# Antibody Fv variants against MJ0123

The target was the uncharacterized protein MJ0123 from Methanocaldococcus jannaschii.

Target sequence: MKINENKKDIKDIVNEILISLNINESINIEIKPMKQKIASFSFKTKTLRLNKYVVENFDEELLHYIILHELIHFKIKSINHGIKFENELRNYFSKNECDEIELKIIQKLI

Starting antibody Fv: VH: QVQLQESGPGLVKPSQTLSLTCSFSGFSLSDPDISAGWIRQPSGKGLEWLAHIIGERATLYNPSLKSRLTISKDTSKNQVSLKITSVTAADTAVYFCARAHLHNIGKGSWGQGTLVTVSS VL: DIQMTQSTSSLSASVGDRVTITCRASQSAGQLVNWYQQKPGKAVKLLIYWADNLQSGVPSRFSGSGSGTDYTLTISSLQQEDFATYFCQQQYGDPVTFGQGTKLEIK

The site combined a mostly helical stretch from target Asp99 to the terminal Ile110, a loop from Lys35 to Ile38, a patch around Tyr53 and Asn57, and His69. HC and LC mark the antibody's heavy and light chains, each numbered sequentially. All structures and outcomes were computed, and nothing was measured experimentally. Each trial was made from, and compared with, the best design so far, called the parent sequence.

## Trial 1

The edits were HC His103→Glu and Asn104→Glu in CDR-H3, and LC Gln91→Gly in CDR-L3. HC His103 lay against target His69 and shared a backbone hydrogen bond with Ile38. HC Asn104 made little contact, while LC Gln91 hydrogen-bonded to the target backbone at Lys108 and Ile110.

The variant ranked about the same, so the parent sequence stayed. HC Glu103 kept the backbone bond but sat near the like-charged target Glu70, and LC Gly91 lost both bonds. New contacts, including HC Glu104 against target Lys37, may have compensated.

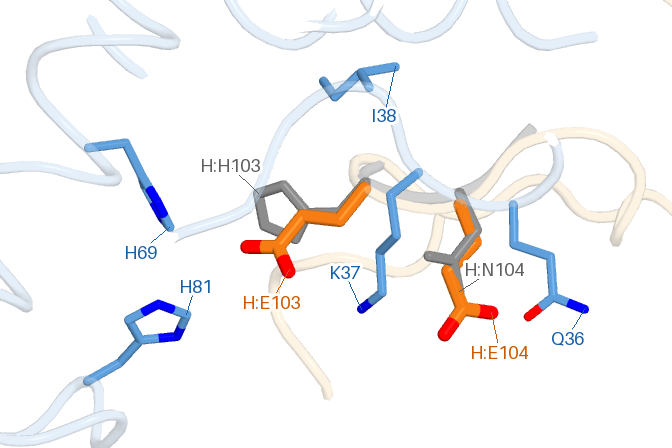
HC His103→Glu and Asn104→Glu near target Lys37, Ile38 and His69, with old side chains gray, new ones orange and target residues blue. Here and below, any dashes link polar atoms that lie close in one sampled model; the text goes by what most predictions agree on, which may be fewer bonds.

## Trial 2

HC Thr59→Leu in CDR-H2 and HC Lys107→Ser in CDR-H3 replaced residues that only grazed target Leu103 and Gln36, respectively.

This pair ranked worse. Neither new side chain gained a contact, and HC His52 and Ile54 lost their packing against target Ile110 and Leu103. The cost may have been indirect, through the positioning of neighbors.

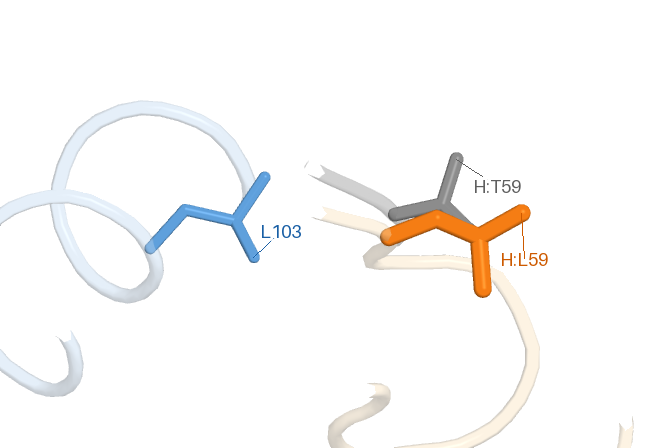
HC Thr59→Leu beside target Leu103.

## Trial 3

HC Leu102→Tyr came with LC Gly30→His and Asp94→Asn. HC Leu102 had rested on target Glu102, Ile105 and Ile106. The LC Gly30 backbone had hydrogen-bonded to target Asn57, and LC Asp94 to target Gln107.

The ranking was essentially unchanged. Both LC positions kept their bonds and added packing, whereas the tyrosine lost target Ile106. Gains and losses plausibly canceled.

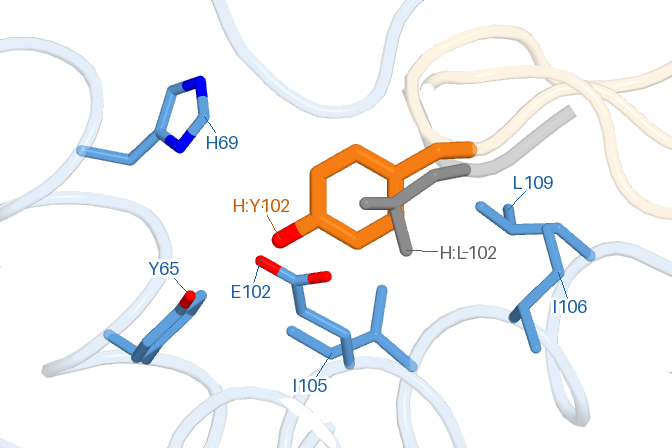
HC Leu102→Tyr with target Glu102, Ile105 and Ile106.

## Trial 4

LC Tyr49→Thr, Asp52→Trp and Gln91→Glu altered three hydrogen-bonding residues. Their respective target partners had been the Lys35 backbone, Tyr53, and the backbone of Lys108 and Ile110.

The result ranked about level with the parent sequence. LC Thr49 lost contact, but the large LC Trp52 covered target Pro33, Lys35 and Tyr53, perhaps making up for it. LC Glu91 retained the bond to target Ile110.

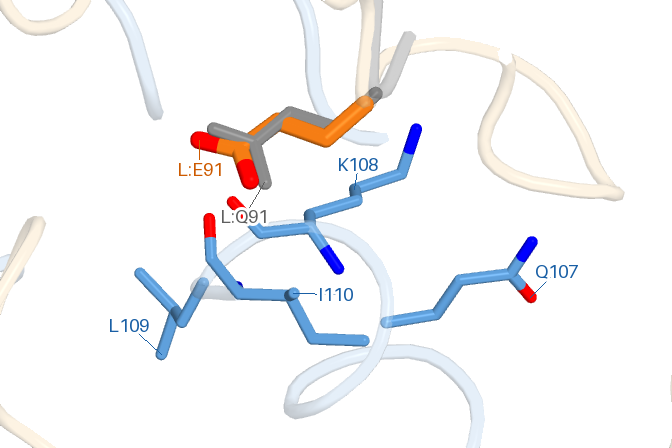
LC Gln91→Glu beside target Gln107 through Ile110.

## Trial 5

This trial combined HC Asp33→Tyr with LC Gln31→Thr, Leu32→Tyr and Tyr92→Ser. HC Asp33 had skimmed target His81, LC Gln31 had touched target Tyr53, and LC Leu32 had met target Asn57, Phe58 and Lys108. LC Tyr92 had leaned on target Asn57 and bonded through its backbone to target Lys108.

It ranked far worse. Both new tyrosines made hydrogen bonds, yet LC Ser92 scarcely reached the target and LC Gly30 lost its bond to target Asn57. Disruption around Asn57 and Lys108 may have outweighed the additions.

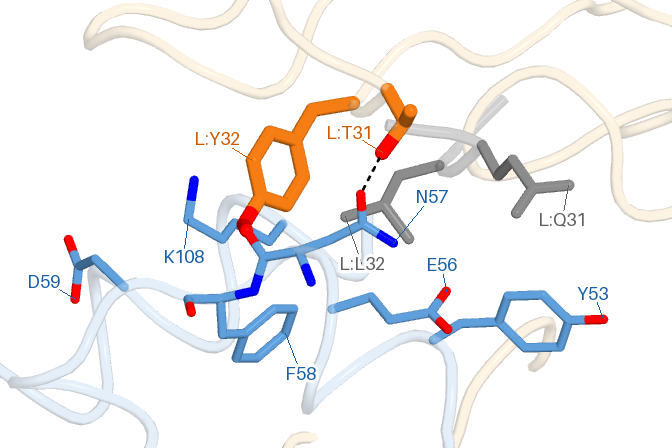
LC Leu32→Tyr and Gln31→Thr near target Tyr53, Asn57, Phe58 and Lys108.

## Trial 6

The edits were HC His52→Leu and His103→Glu, with LC Tyr49→Glu and Val96→Tyr. In order, the old residues had contacted target Ile110, Ile38 and His69, the Lys35 backbone, and Gln107.

The combination ranked far worse. No reliable complex was predicted, so contacts could not explain the result. HC Glu103 had been tolerated in trial 1, which cast suspicion on the other edits or their combination.

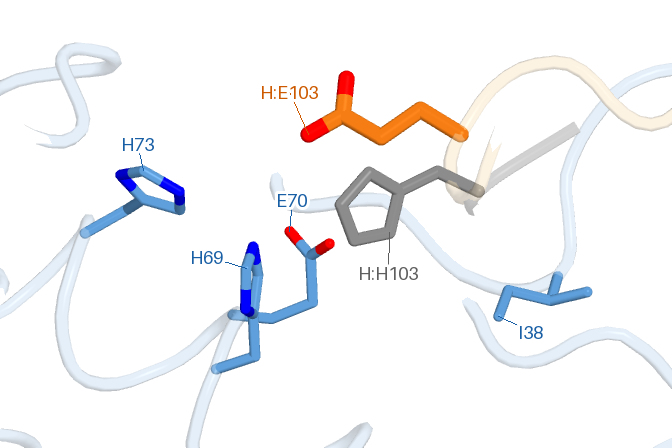
HC His103→Glu with target Ile38, His69 and Glu70.

## Trial 7

HC Ser35→Gly in CDR-H1 joined HC His103→Arg and Asn104→Glu. The serine had touched target Ile106, the histidine had engaged target Ile38 and His69, and the asparagine had made only glancing contacts.

This variant ranked better and became the parent sequence. HC Arg103 kept the backbone bond and packing while adding a hydrogen bond to target His69. HC Gly35 and Glu104 made little contact. Arginine's long reach and hydrogen-bond donors offered a plausible explanation, though the edit was not tested alone.

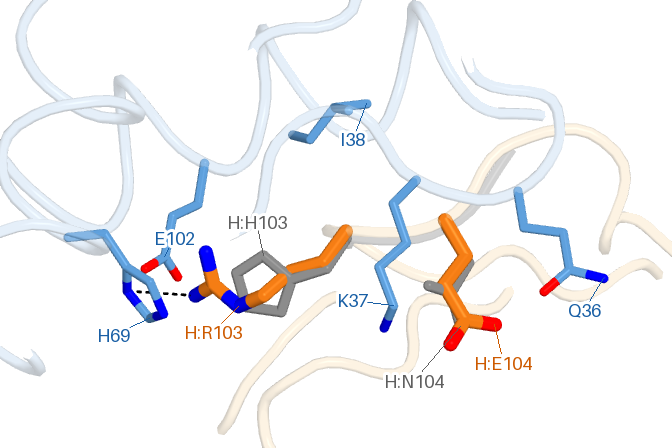
HC His103→Arg and Asn104→Glu near target Lys37, Ile38 and His69.

## Trial 8

HC Arg57→His and Ala58→Lys accompanied LC Asp52→Val and Gln91→Asp. In CDR-H2, the arginine had bonded to target Asn96 and the alanine had touched target Asp99 and Leu103. The LC residues had bonded to target Tyr53 and the terminal backbone.

The rank hardly moved. HC Lys58 formed salt bridges with target Asp99 and Glu102 but approached the positive target Lys95. That repulsion, and the lost bonds to target Asn96 and Tyr53, may have offset the bridges.

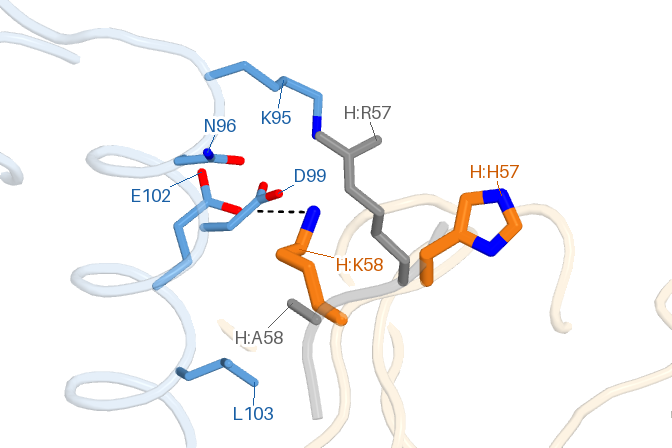
HC Ala58→Lys and Arg57→His near target Lys95, Asn96, Asp99 and Glu102.

## Trial 9

HC Asp33→Met and His52→Val, with LC Asn34→Leu and Asp52→Leu, made four polar positions hydrophobic. The HC residues had brushed target Ile106 and rested on target Ile110, respectively. The LC residues had hydrogen-bonded to the target's Ile110 backbone and Tyr53.

The set ranked worse. HC Met33 and Val52 added packing, but neither leucine could replace a side-chain hydrogen bond, and HC Arg103 lost its bond to target His69. The extra nonpolar contact apparently did not repay these losses.

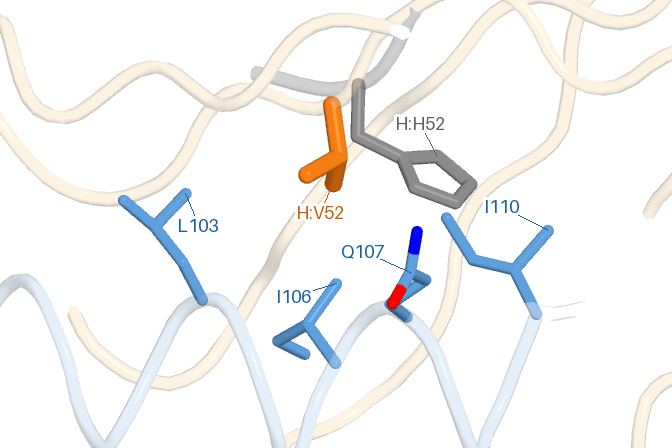
HC His52→Val with target Ile106, Gln107 and Ile110.

## Trial 10

HC Gly108→Pro changed a CDR-H3 residue with no lasting target contact. LC Gln91→Thr shortened the side chain bonded to the backbone of target Lys108 and Ile110.

The pair ranked about the same and was not kept. The proline reached target Ile110, while the threonine kept only the Lys108 bond of the two. HC Arg103 also lost its bond to target His69, suggesting an even trade.

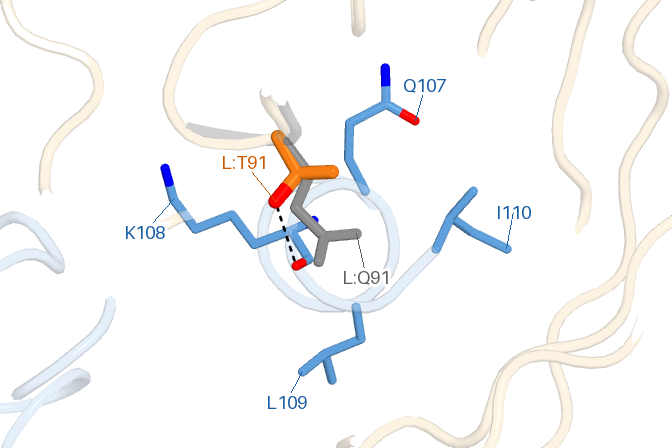
LC Gln91→Thr beside target Gln107 through Ile110.

## Trial 11

HC Asp33→Phe and Ala100→Leu were combined with LC Gly30→Leu and Leu32→Val. Both HC residues had bordered target Ile106, the aspartate only loosely. LC Gly30 had bonded to target Asn57, and LC Leu32 had touched target Asn57, Phe58 and Lys108.

This design ranked far worse, and its placement on the target was uncertain. Three enlarged side chains might have caused crowding, but there were no dependable contacts to check.

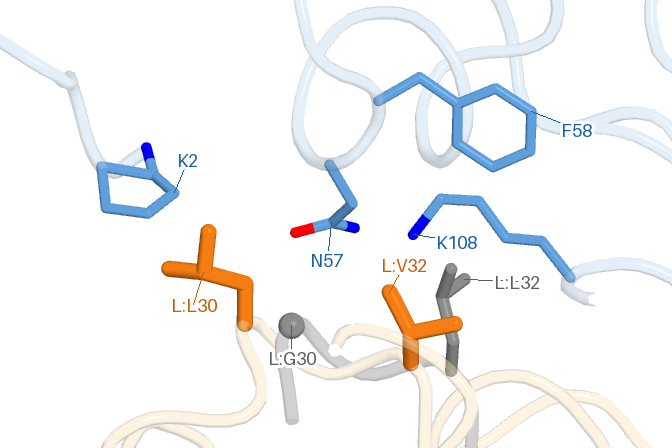
LC Leu32→Val and Gly30→Leu with target Asn57, Phe58 and Lys108.

## Trial 12

HC Glu104→Leu was paired with LC Gln91→Thr. The glutamate had lain loosely by target Gln36, Lys37 and Leu109, while the glutamine had bonded to the target's terminal backbone.

The variant ranked slightly better, and both edits entered the parent sequence. HC Leu104 settled against target Lys37. LC Thr91 hydrogen-bonded with target Gln107 and Lys108 and touched Ile110, and the LC Gly93 backbone also bonded to target Gln107. A closer fit at the helix end may have helped, although the same threonine had brought no net gain in trial 10.

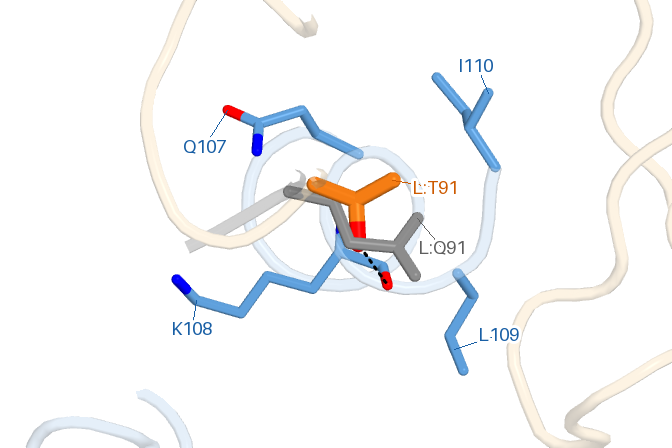
LC Gln91→Thr with target Gln107, Lys108, Leu109 and Ile110.

## Trial 13

The edits were HC Gly35→Ala, Leu104→Glu, Ile105→Pro and Gly108→Pro. The glycines had made little or no contact, and the leucine had touched target Lys37. HC Ile105 had met target Lys35, Gln36 and Leu109, with a backbone hydrogen bond to Gln36.

Together they ranked better, giving a new parent sequence. HC Ala35 touched target Ile106, HC Glu104 met target Gln36, and HC Pro108 reached target Ile110. HC Pro105 gave up the backbone bond and lay against target Lys37 and Leu109. Proline restricts backbone motion, so a stiffer CDR-H3 may have contributed, though no edit was isolated.

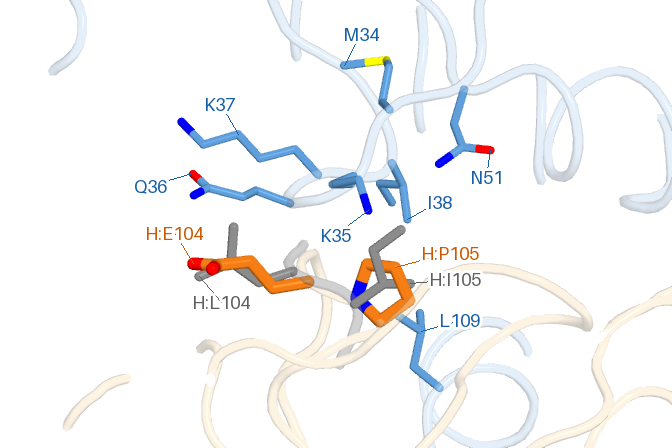
HC Ile105→Pro and Leu104→Glu near target Gln36, Lys37 and Leu109.

## Trial 14

HC His101→Asp came with LC Asp52→Val and Thr91→Glu. The histidine had only skirted target Ile106 and Leu109. LC Asp52 had bonded to target Tyr53, and LC Thr91 to target Gln107 and Lys108.

The result ranked far worse, with no trustworthy binding geometry. Both new LC residues had been tolerated in earlier backgrounds, making HC Asp101 a suspect, perhaps through an effect on loop shape.

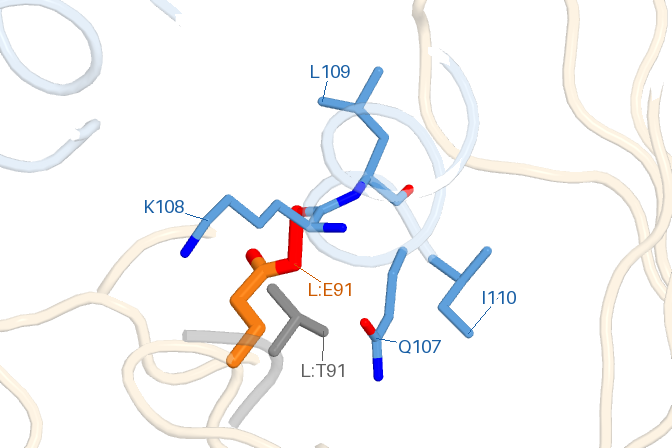
LC Thr91→Glu with target Gln107 through Ile110.

## Trial 15

HC Pro105→Val replaced the ring lying against target Lys37 and Leu109, and LC Asp94→Ser shortened a side chain touching target Gln107.

These edits ranked worse. Valine restored the backbone bond to target Gln36 but lost both of proline's contacts, and serine hardly reached Gln107. Packing or loop rigidity may have mattered more than that bond.

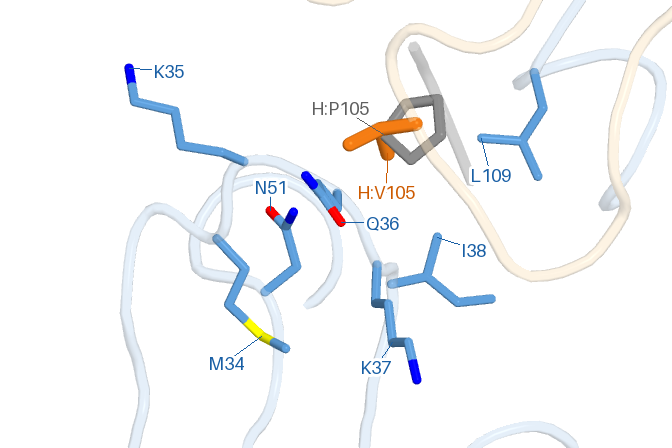
HC Pro105→Val near target Gln36, Lys37 and Leu109.

## Trial 16

HC Ala58→Phe accompanied LC Gln31→Tyr, Asp52→Lys and Asn53→Asp. The alanine had touched target Asp99 and Leu103. LC Gln31 and Asp52 had contacted target Tyr53, the latter with a hydrogen bond, while LC Asn53 was peripheral.

The variant ranked far worse. Both aromatics kept the earlier packing, but LC Lys52 lost the bond, and HC Pro105 and Pro108 came away from target Leu109 and Ile110. The altered CDR-L2 charges or added bulk may have shifted the wider interface.

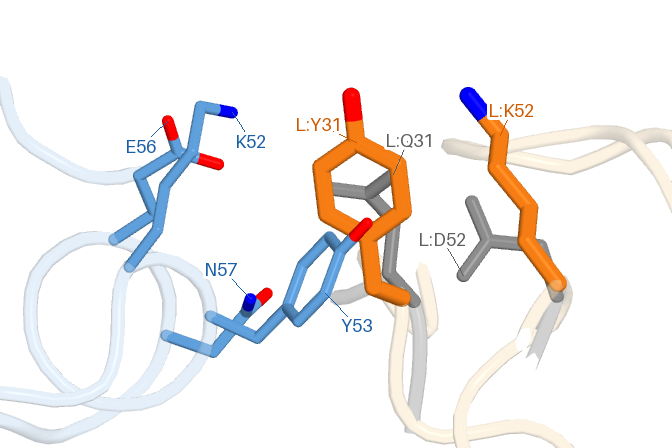
LC Gln31→Tyr and Asp52→Lys near target Lys52, Tyr53 and Asn57.

## Trial 17

HC Pro108→Val and LC Asp52→Ser changed residues that had contacted target Ile110 and Tyr53, respectively.

The pair ranked about even with the parent sequence, which was retained. Serine preserved the hydrogen bond to target Tyr53, while valine lost the Ile110 packing. Neither that packing nor the aspartate's charge appeared essential.

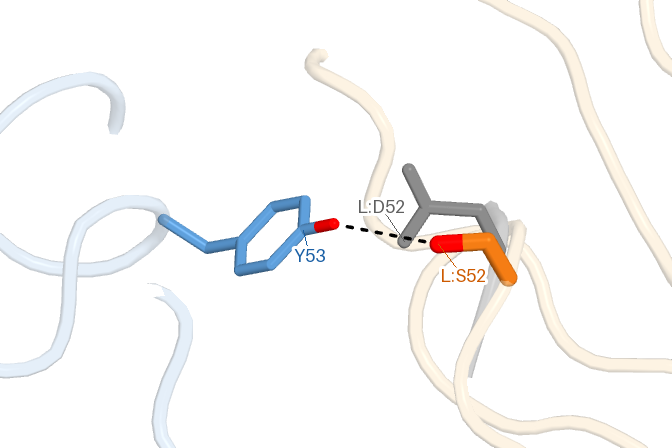
LC Asp52→Ser beside target Tyr53.

## The final design

The best design came from trial 13 and ranked far better than the start, with a confidently predicted interface. It carried HC Ser35→Ala, His103→Arg, Asn104→Glu, Ile105→Pro and Gly108→Pro, plus LC Gln91→Thr.

Final sequence: VH: QVQLQESGPGLVKPSQTLSLTCSFSGFSLSDPDIAAGWIRQPSGKGLEWLAHIIGERATLYNPSLKSRLTISKDTSKNQVSLKITSVTAADTAVYFCARAHLREPGKPSWGQGTLVTVSS VL: DIQMTQSTSSLSASVGDRVTITCRASQSAGQLVNWYQQKPGKAVKLLIYWADNLQSGVPSRFSGSGSGTDYTLTISSLQQEDFATYFCQQTYGDPVTFGQGTKLEIK

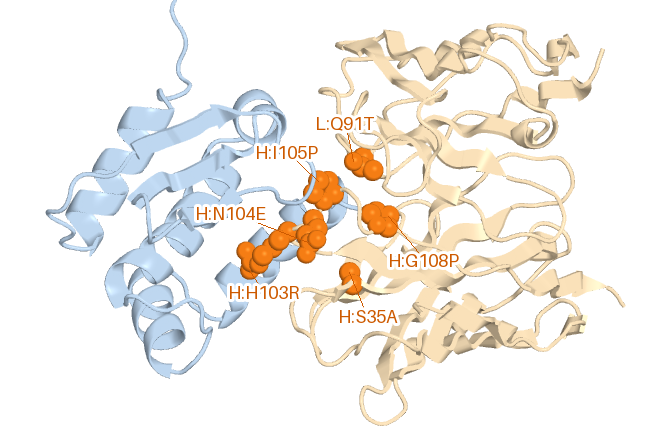
The whole final complex, with the target pale blue, the binder pale orange and side chains that differ from the start as orange spheres.

## What the predictions favored

The predictions favored compact, largely nonpolar packing along the target's last helix and terminus. HC Ala35, Ile54 and Leu102 met target Ile106, while HC Trp49, His52 and Pro108 and LC Val96 surrounded target Ile110. In CDR-H3, the preferred combination included a long hydrogen-bond donor, HC Arg103, at target His69, its backbone paired with target Ile38, and a rigid HC Pro105 against target Lys37 and Leu109.

On the light chain, the favored design kept the broad aromatic LC Trp50 across target Tyr53, Val54, Phe58 and Leu109. LC Thr91, Tyr92 and Gly93 hydrogen-bonded to target Gln107 and Lys108, largely through backbone atoms. LC positions 52 and 91 each accepted several side chains.

The predictions disfavored combinations that exchanged several polar residues for hydrophobic ones, enlarged several side chains at once, or disturbed LC Leu32 and Tyr92. Residues with little target contact were not always safe to change, and new salt bridges or hydrogen bonds did not ensure stronger predicted binding when existing contacts were lost.